Target, anti-sigma factor antagonist: MELSSKTEDQVRIVTVKDTRIDAAVAIEFKDAMRAATDDGPDLVVLDLAAVGFIDSSGLGAIVAAMKHLAPQRKLALAGLTPPVDKVFRLTRMDSVFSLYPTLDDARSALAT

Starting antibody Fv, numbered sequentially along each chain: VH: QVQLKQSDAELVKPGASVKISCKASGYTSEGSEMHWVKQKPEQGLDWIGYINTESGVTKYNEKFKDKVTLTADKSSSTASMHLNSLTSEDSAVYFCKRAYFSLHYWGQGTTLTVSS VL: DILMTQSHKFMSTSVGDRVSITCKASQDILFGLAWYQQKPGRSPKVLIYSASNRYTGVPDRFTGSGSGTDFTLTISNVQSEDLTDYFCQQGLDGPLTFGVGTKLELK

Backbone model:
């Protein structure tokens, strides 16, 4: 599981480089996410544009990341591909997370 | 910019049927759920149900399943709510609402008055 | 069904004050809560989504907090235009459900 991170305009952007977030990598994803957000600003965007597949373990790992960041830090998700978007909608997680079509949309919304 | 425009207020007699429409404009091509909500004066909001405007799949609050039929027309980007066998309890403002990711849109509301 | 309870139907305040409106869910909804403002004769206006994220164009005096079952909308430096109705919504499970609302009035 490979993540990259950078901080721009008081937002920590964490980019998932892998195409899958599933049971095989869920623990590694949680650990990498904690490391990428151990410090930094209160606003975190997880860029999922490269991710084409997620299962229940992957979704649970993202929920765990949000719980870990709360209440101090806020998590938004950007760039959901159609298969991933469908998982969020079928599980009603689209009502739980802040979701944006693109990274630029997320930046614009968080910049208020 | 997505906008939801609802049909005009209706004054109808008990026992009649009515159609309330909601036309979407702007970028709304993805399979989105169009939700419908009822609000009686000085009361809370009741969720009626939704229609997926791409697939036509519907889900109804059990409370409204025998009162309401939801339809959608892709060619005109219009969702409609049909209410049957109207009574004074159906007098309310009805809203359509849609979400596109974390972007939320509400129609302006359609007032339905059922009066003898 | 998930019941959304707002414990105060009415709350009195003064311009310039800080007020907190609460919403309690009957079961864990994680962060799946939105706050709305509604003025008489108008459609609901979203203020906060995902429990704490301010919707575009909403003044920063509006702050959402909480997770799980207990949520709070805080309005700092209350303005006269803020003296209206506020309600919460959840959409995580089952039918969407709404709090009955809290009317913010001038003391």
């Amino acid at each position: 599981m490979e993540l990259s991170s950078k901080t721009e305009d008081q937002v920590r952007i964490v980019t998932v480089k892998d195409t899958r977030i599933d049971a095989a990598v869920a623990i590694e994803f949680k650990d990498a996410m904690r490391a990428a957000t151990d410090d930094g600003p209160d606003l975190v965007v997880l860029d999922l544009a490269a991710v084409g597949f997620i299962d229940s373990s992957g979704l649970g790992a993202i929920v765990a990341a949000m719980k870990h960041l709360a209440p101090q830090r806020k998590l938004a998700l950007a760039g959901l591909t159609p298969p991933v978007d469908k998982v969020f909608r079928l599980t009603r997680m689209d009502s739980v997370f802040s979701l944006y079509p693109t990274l630029d949309d997320a930046r614009s919304a968080l910049a208020t | 910019q997505v906008q939801l425009k609802q049909s005009d207020a209706e004054l109808v007699k008990p026992g009649a049927s009515v159609k309330i429409s909601c036309k979407a404009s702007g970028y709304t091509s993805e399979g989105s759920e169009m939700h419908w909500v009822k609000q009686k004066p000085e009361q809370g909001l009741d969720w009626i149900g939704y229609i997926n405007t791409e697939s036509g799949v519907t889900k109804y609050n059990e409370k409204f399943k025998d009162k309401v039929t939801l339809t959608a027309d892709k060619s005109s980007s219009t969702a409609s709510m049909h209410l049957n066998s109207l009574t004074s309890e159906d007098s309310a403002v009805y809203f359509c609402k849609r979400a596109y990711f974390s972007l939320h849109y509400w129609g302006q509301g359609t007032t339905l008055t059922v009066s003898s | 069904d998930i019941l959304m309870t707002q414990s105060h139907k009415f709350m009195s305040t003064s311009v310039g004050d800080r007020v907190s409106i609460t919403c309690k869910a009957s079961q864990d909804i994680l962060f799946g809560l939105a706050w709305y403002q509604q003025k008489p004769g108008r459609s609901p206006k979203v203020l906060i989504y995902s429990a704490s994220n301010r919707y575009t164009g909403v003044p920063d005096r509006f702050t959402g907090s909480g997770s799980g079952t207990d949520f709070t909308l805080t309005i700092s430096n209350v303005q006269s235009e803020d003296l209206t109705d506020y309600f919460c919504q959840q959409g995580l499970d089952g039918p969407l459900t709404f709090g009955v609302g809290t009317k913010l009035e001038l003391k």

All structures and binding changes here are computed, with each variant judged by how a model rates its interface, and none is measured.

## Candidate 1: light-chain S52F

Replacing S52 with phenylalanine in CDR-L2 leaves predicted binding about the same. The serine's backbone hydrogen-bonds to target K74, whereas the phenylalanine rests against that lysine. A polar contact seems to be traded for a nonpolar one of similar worth. The starting design remains the parent, the best design so far and the base for the next candidate.

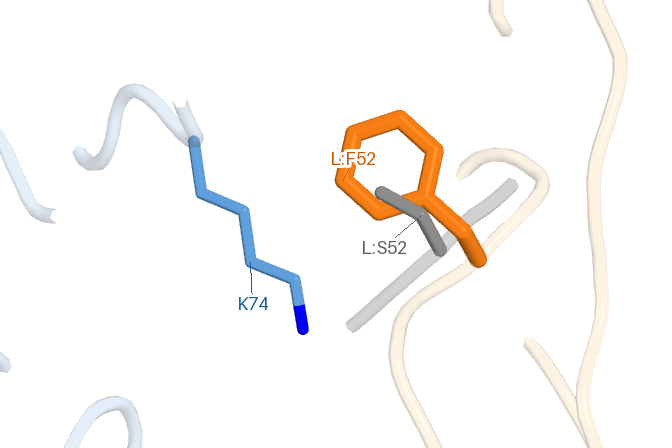
Light-chain S52F beside target K74, with the old side chain in gray, the new one in orange and target residues in blue. Only one of the repeated predictions is pictured each time, with dashes for its possible hydrogen bonds; the description keeps to bonds found in a majority of the models.

## Candidate 2: heavy-chain S102A

S102A, in CDR-H3, is predicted to weaken binding greatly. In the parent, S102 pairs backbone to backbone with target L99, and its hydroxyl also bonds to the L99 backbone. Alanine lacks that hydroxyl, which may be what holds the loop in register. The model finds no reliable binding arrangement for the variant, and serine stays.

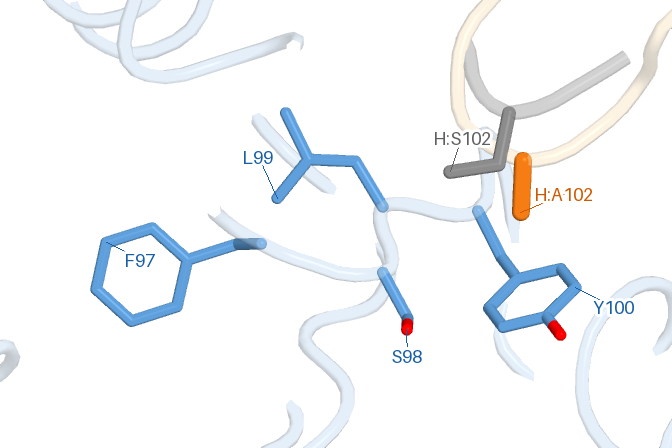
Heavy-chain S102A with target F97, S98, L99 and Y100.

## Candidate 3: light-chain L30N

With L30N in CDR-L1, computed binding goes down sharply. Leucine sits against target M93 and V96, a hydrophobic patch where a polar amide would probably shed water for little return. The variant's placement on the target is uncertain, so this reading rests on the parent, which is kept.

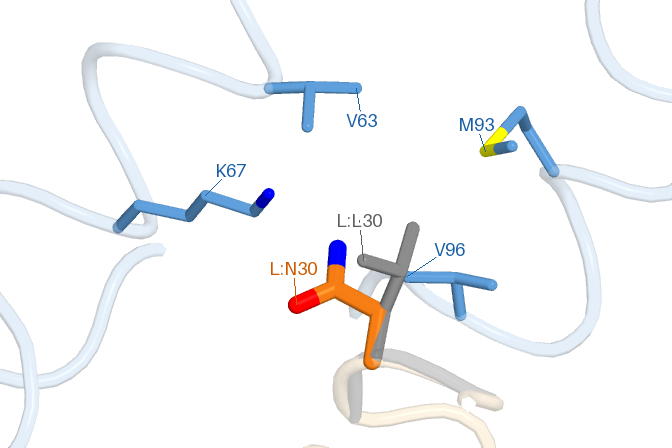
Light-chain L30N, laid onto the parent's pose, with target V63, K67, M93 and V96.

## Candidate 4: heavy-chain F101L and light-chain L30V

The predicted effect of F101L in CDR-H3 together with L30V in CDR-L1 is strongly negative. The F101 ring lies across target L99, Y100 and P101, while L30 covers target M93 and V96. Both replacements are hydrophobic but smaller, so they may fill these surfaces poorly. No dependable complex emerges, and the loss cannot be assigned to either one. Both are dropped.

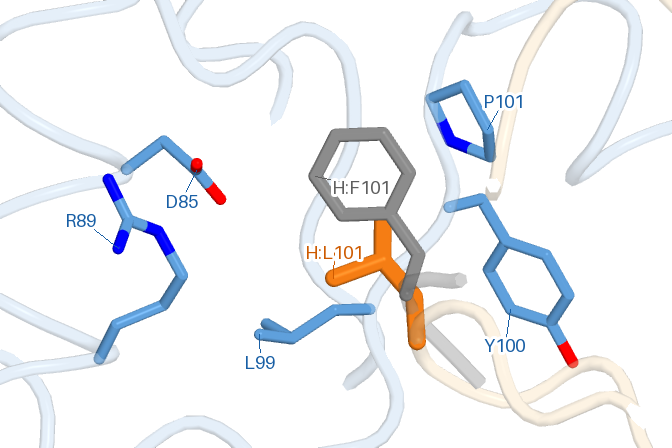
Heavy-chain F101L with target D85, R89, L99, Y100 and P101.

## Candidate 5: heavy-chain Y100M

Computed binding falls steeply when Y100 in CDR-H3 becomes methionine. The tyrosine packs against target P101, and aromatic rings often make good partners for proline. A flexible methionine presumably cannot supply the same flat face, though the variant is too uncertainly docked to show this. The parent is unchanged.

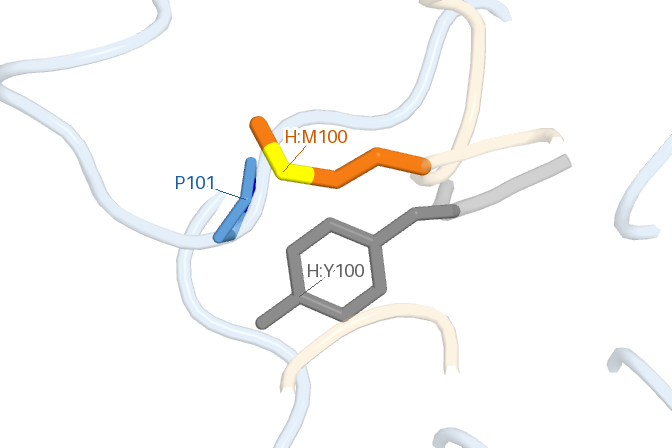
Heavy-chain Y100M beside target P101.

## Candidate 6: heavy-chain E30T and A99K

Together, E30T in CDR-H1 and A99K in CDR-H3 are predicted to strengthen binding. Position 30 has no lasting contact with the target before or after. A99 has none either, but the longer lysine reaches target D94 and hydrogen-bonds to its backbone. That bond is a plausible source of the gain, although this candidate alone cannot separate the replacements. Both pass into the new parent.

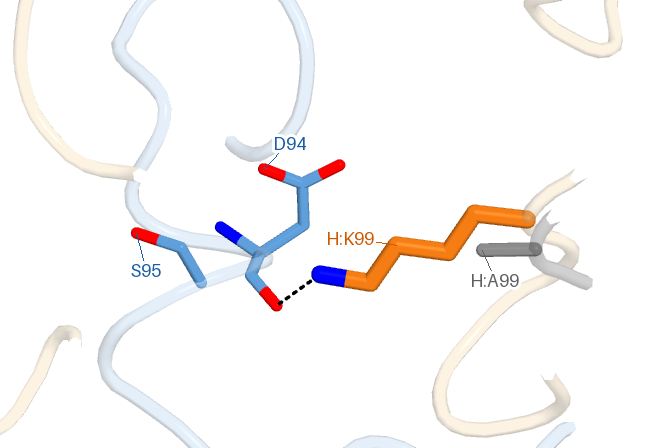
Heavy-chain A99K with target D94 and S95.

## Candidate 7: heavy-chain S29L

S29L, in CDR-H1, makes little difference to computed binding. Neither serine nor leucine holds a contact with the target. Elsewhere, light-chain S50 gains a hydrogen bond to the backbone of target S95, while heavy-chain K99 comes near the like charge of target R92. These shifts may offset each other. The replacement is not kept.

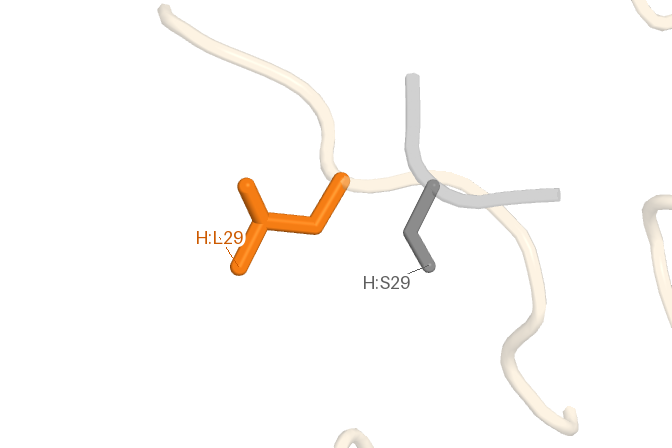
Heavy-chain S29L, with no target residue close enough to draw.

## Candidate 8: heavy-chain E33K

Reversing a charge in CDR-H1 with E33K has a large negative predicted effect. E33 forms a salt bridge with target R92 in the starting design, although in the current parent it sits near the like-charged target D94. Lysine might relieve that repulsion, but it would bring a positive charge near target R92 and heavy-chain K99, possibly at greater cost. The model cannot settle on a complex, and glutamate stays.

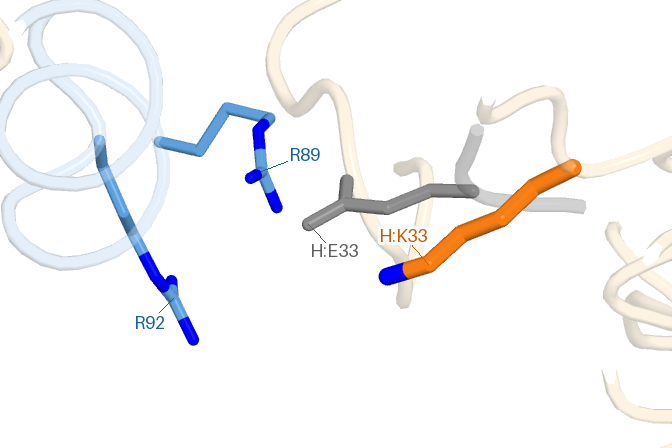
Heavy-chain E33K with target R89 and R92.

## Candidate 9: heavy-chain L103K

Computed binding goes up with L103K in CDR-H3. Neither residue makes a persistent target contact, but the light chain's hydrogen bonds rearrange: Y49 gains one to target S98, N53 loses its own to that residue, and S50 exchanges the backbone of target S98 for that of S95. The effect may be indirect, as the contacts do not clearly explain it. This candidate becomes the parent.

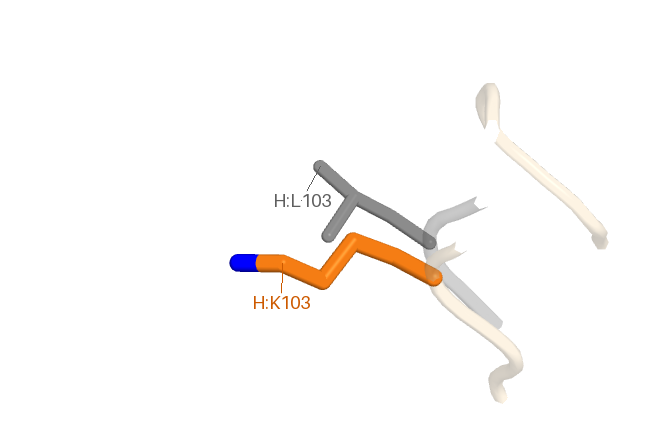
Heavy-chain L103K, with no target residue near enough to show.

## Candidate 10: heavy-chain K99A

Returning CDR-H3 position 99 to alanine with K99A is predicted to weaken binding substantially. The lysine's packing against target D94 and its bond to that backbone both disappear. Light-chain N53 regains its bond to target S98, but light-chain L30 loses target V63, and light-chain F31 loses target K67 and V96. With T30 still in the heavy chain, this isolates the lysine's contribution and suggests that it helps seat the wider interface. K99 is retained.

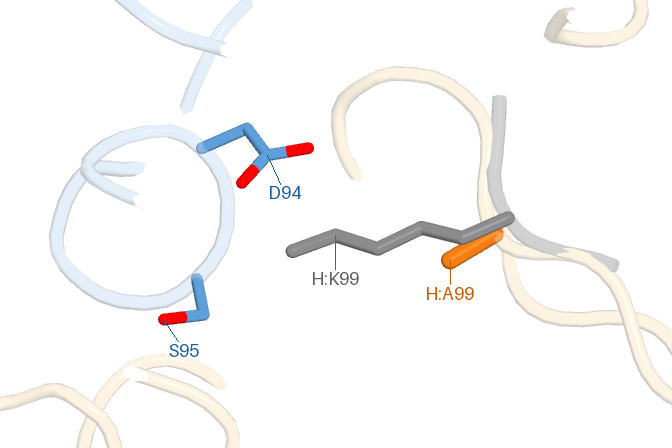
Heavy-chain K99A with target D94 and S95.

## Candidate 11: heavy-chain G31A and light-chain F31W

Pairing G31A in CDR-H1 with F31W in CDR-L1 leaves computed binding essentially level. The glycine only grazes target R89, and alanine makes no stable contact. Tryptophan keeps the phenylalanine's packing on target M66, K67 and V96 but not A70, and light-chain L30 slips off target V63. A larger aromatic ring appears tolerable, though opposing effects of the pair could cancel. Neither is carried forward.

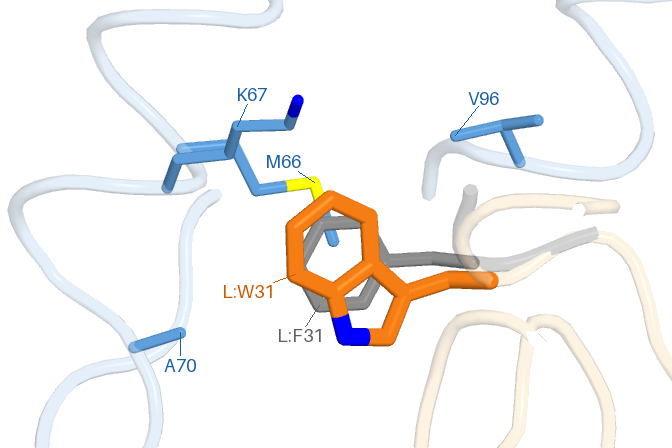
Light-chain F31W with target M66, K67, A70 and V96.

## Candidate 12: light-chain G94L

The predicted effect of G94L, in CDR-L3, is positive. Glycine has no regular contact with the target, whereas leucine packs against target R92. Arginine has a hydrocarbon stem beneath its charged tip, and covering it probably adds useful nonpolar contact. L94 joins the parent.

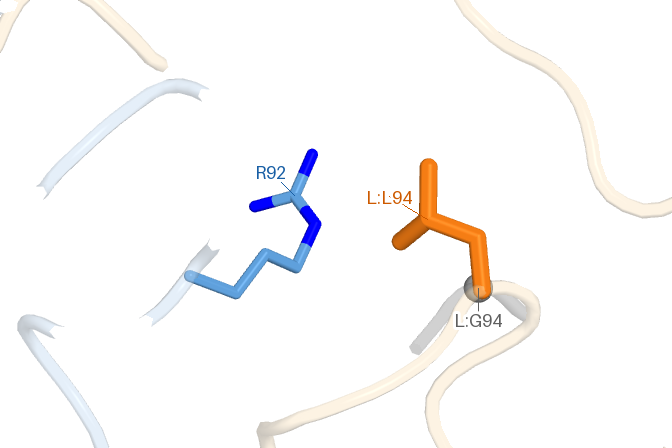
Light-chain G94L beside target R92.

## Candidate 13: light-chain L94G and P95I

L94G combined with P95I, both in CDR-L3, lowers computed binding. Glycine merely brushes target R92, and position 95 stays out of contact. In the light chain, G91 and S50 lose their bonds to target S95, while bonding to target S98 passes from Y49 to S50 and N53. The decline fits the value of leucine seen in candidate 12, but removing proline may also alter the loop. The parent stands.

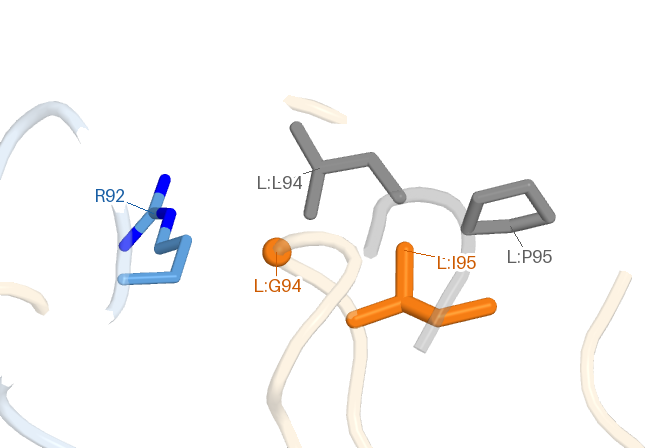
Light-chain L94G and P95I with target R92.

## Candidate 14: light-chain F31I

F31I, in CDR-L1, is predicted to weaken binding severely. Isoleucine still touches target M66 and V96 but no longer reaches K67 or A70. Light-chain L30 also loses target M93, and light-chain S50 its bond to the target F97 backbone. New CDR-L2 hydrogen bonds to target K74 and S98 do not make up the difference. Given the result with tryptophan, this helical surface seems to need a broad ring. Phenylalanine stays.

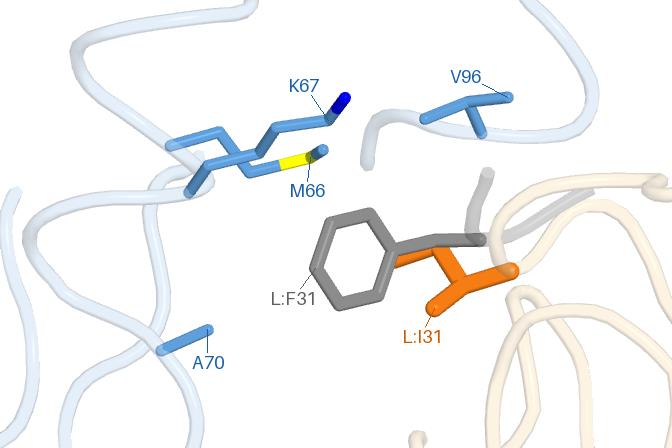
Light-chain F31I with target M66, K67, A70 and V96.

## Candidate 15: heavy-chain S102M

Computed binding goes down with S102M in CDR-H3. Methionine packs against target S98, L99 and Y100 but gives up serine's hydrogen bonding to the L99 backbone, and light-chain N53 displaces Y49 as a bonding partner of target S98. As with alanine, the missing hydroxyl is the likely cost, perhaps softened here by the added packing. The replacement is discarded.

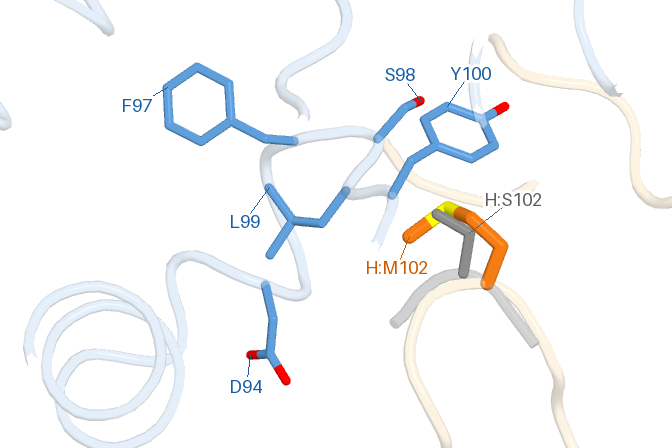
Heavy-chain S102M with target D94, F97, S98, L99 and Y100.

## The final design

Candidate 12 is the best overall, carrying heavy-chain E30T, A99K and L103K and light-chain G94L. Its interface is confidently modelled, and it is predicted to bind far more strongly than the starting design.

Final sequences: VH: QVQLKQSDAELVKPGASVKISCKASGYTSTGSEMHWVKQKPEQGLDWIGYINTESGVTKYNEKFKDKVTLTADKSSSTASMHLNSLTSEDSAVYFCKRKYFSKHYWGQGTTLTVSS VL: DILMTQSHKFMSTSVGDRVSITCKASQDILFGLAWYQQKPGRSPKVLIYSASNRYTGVPDRFTGSGSGTDFTLTISNVQSEDLTDYFCQQGLDLPLTFGVGTKLELK

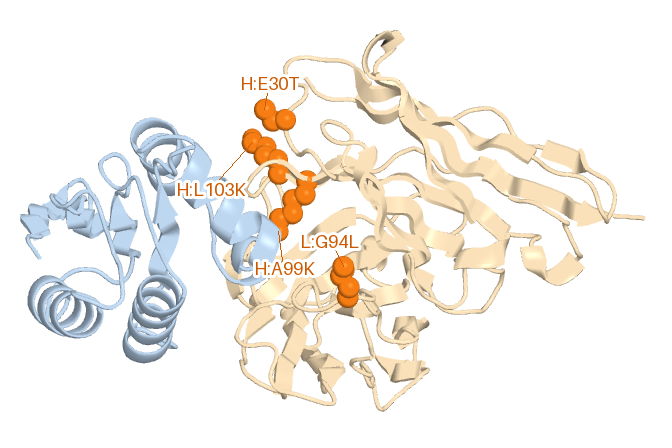
The whole final complex, with the target in pale blue, the binder in pale orange and side chains that differ from the start as orange spheres.

## What this target wants

On the heavy chain, the predictions favor aromatic rings at 100 and 101 against target P101, a serine at 102 bonding to the target L99 backbone, and a lysine at 99 reaching target D94. They also favor lysine over leucine at 103, for unclear reasons. Target R92 is best met with both charge and packing: a salt bridge from heavy-chain E33, and leucines at light-chain 92 and 94.

On the light chain, the predictions favor leucine at 30 against target V63, M93 and V96, and an aromatic ring at 31 across target M66, K67 and A70. Y49, S50 and G91 supply hydrogen bonds along target S95 to S98. Light-chain 52 and heavy-chain 29 appear more permissive.

The changes to avoid, by these predictions, are a positive charge at heavy-chain 33, a short side chain at heavy-chain 99, loss of the hydroxyl at heavy-chain 102, a polar residue at light-chain 30, and non-aromatic substitutes at heavy-chain 100 or light-chain 31.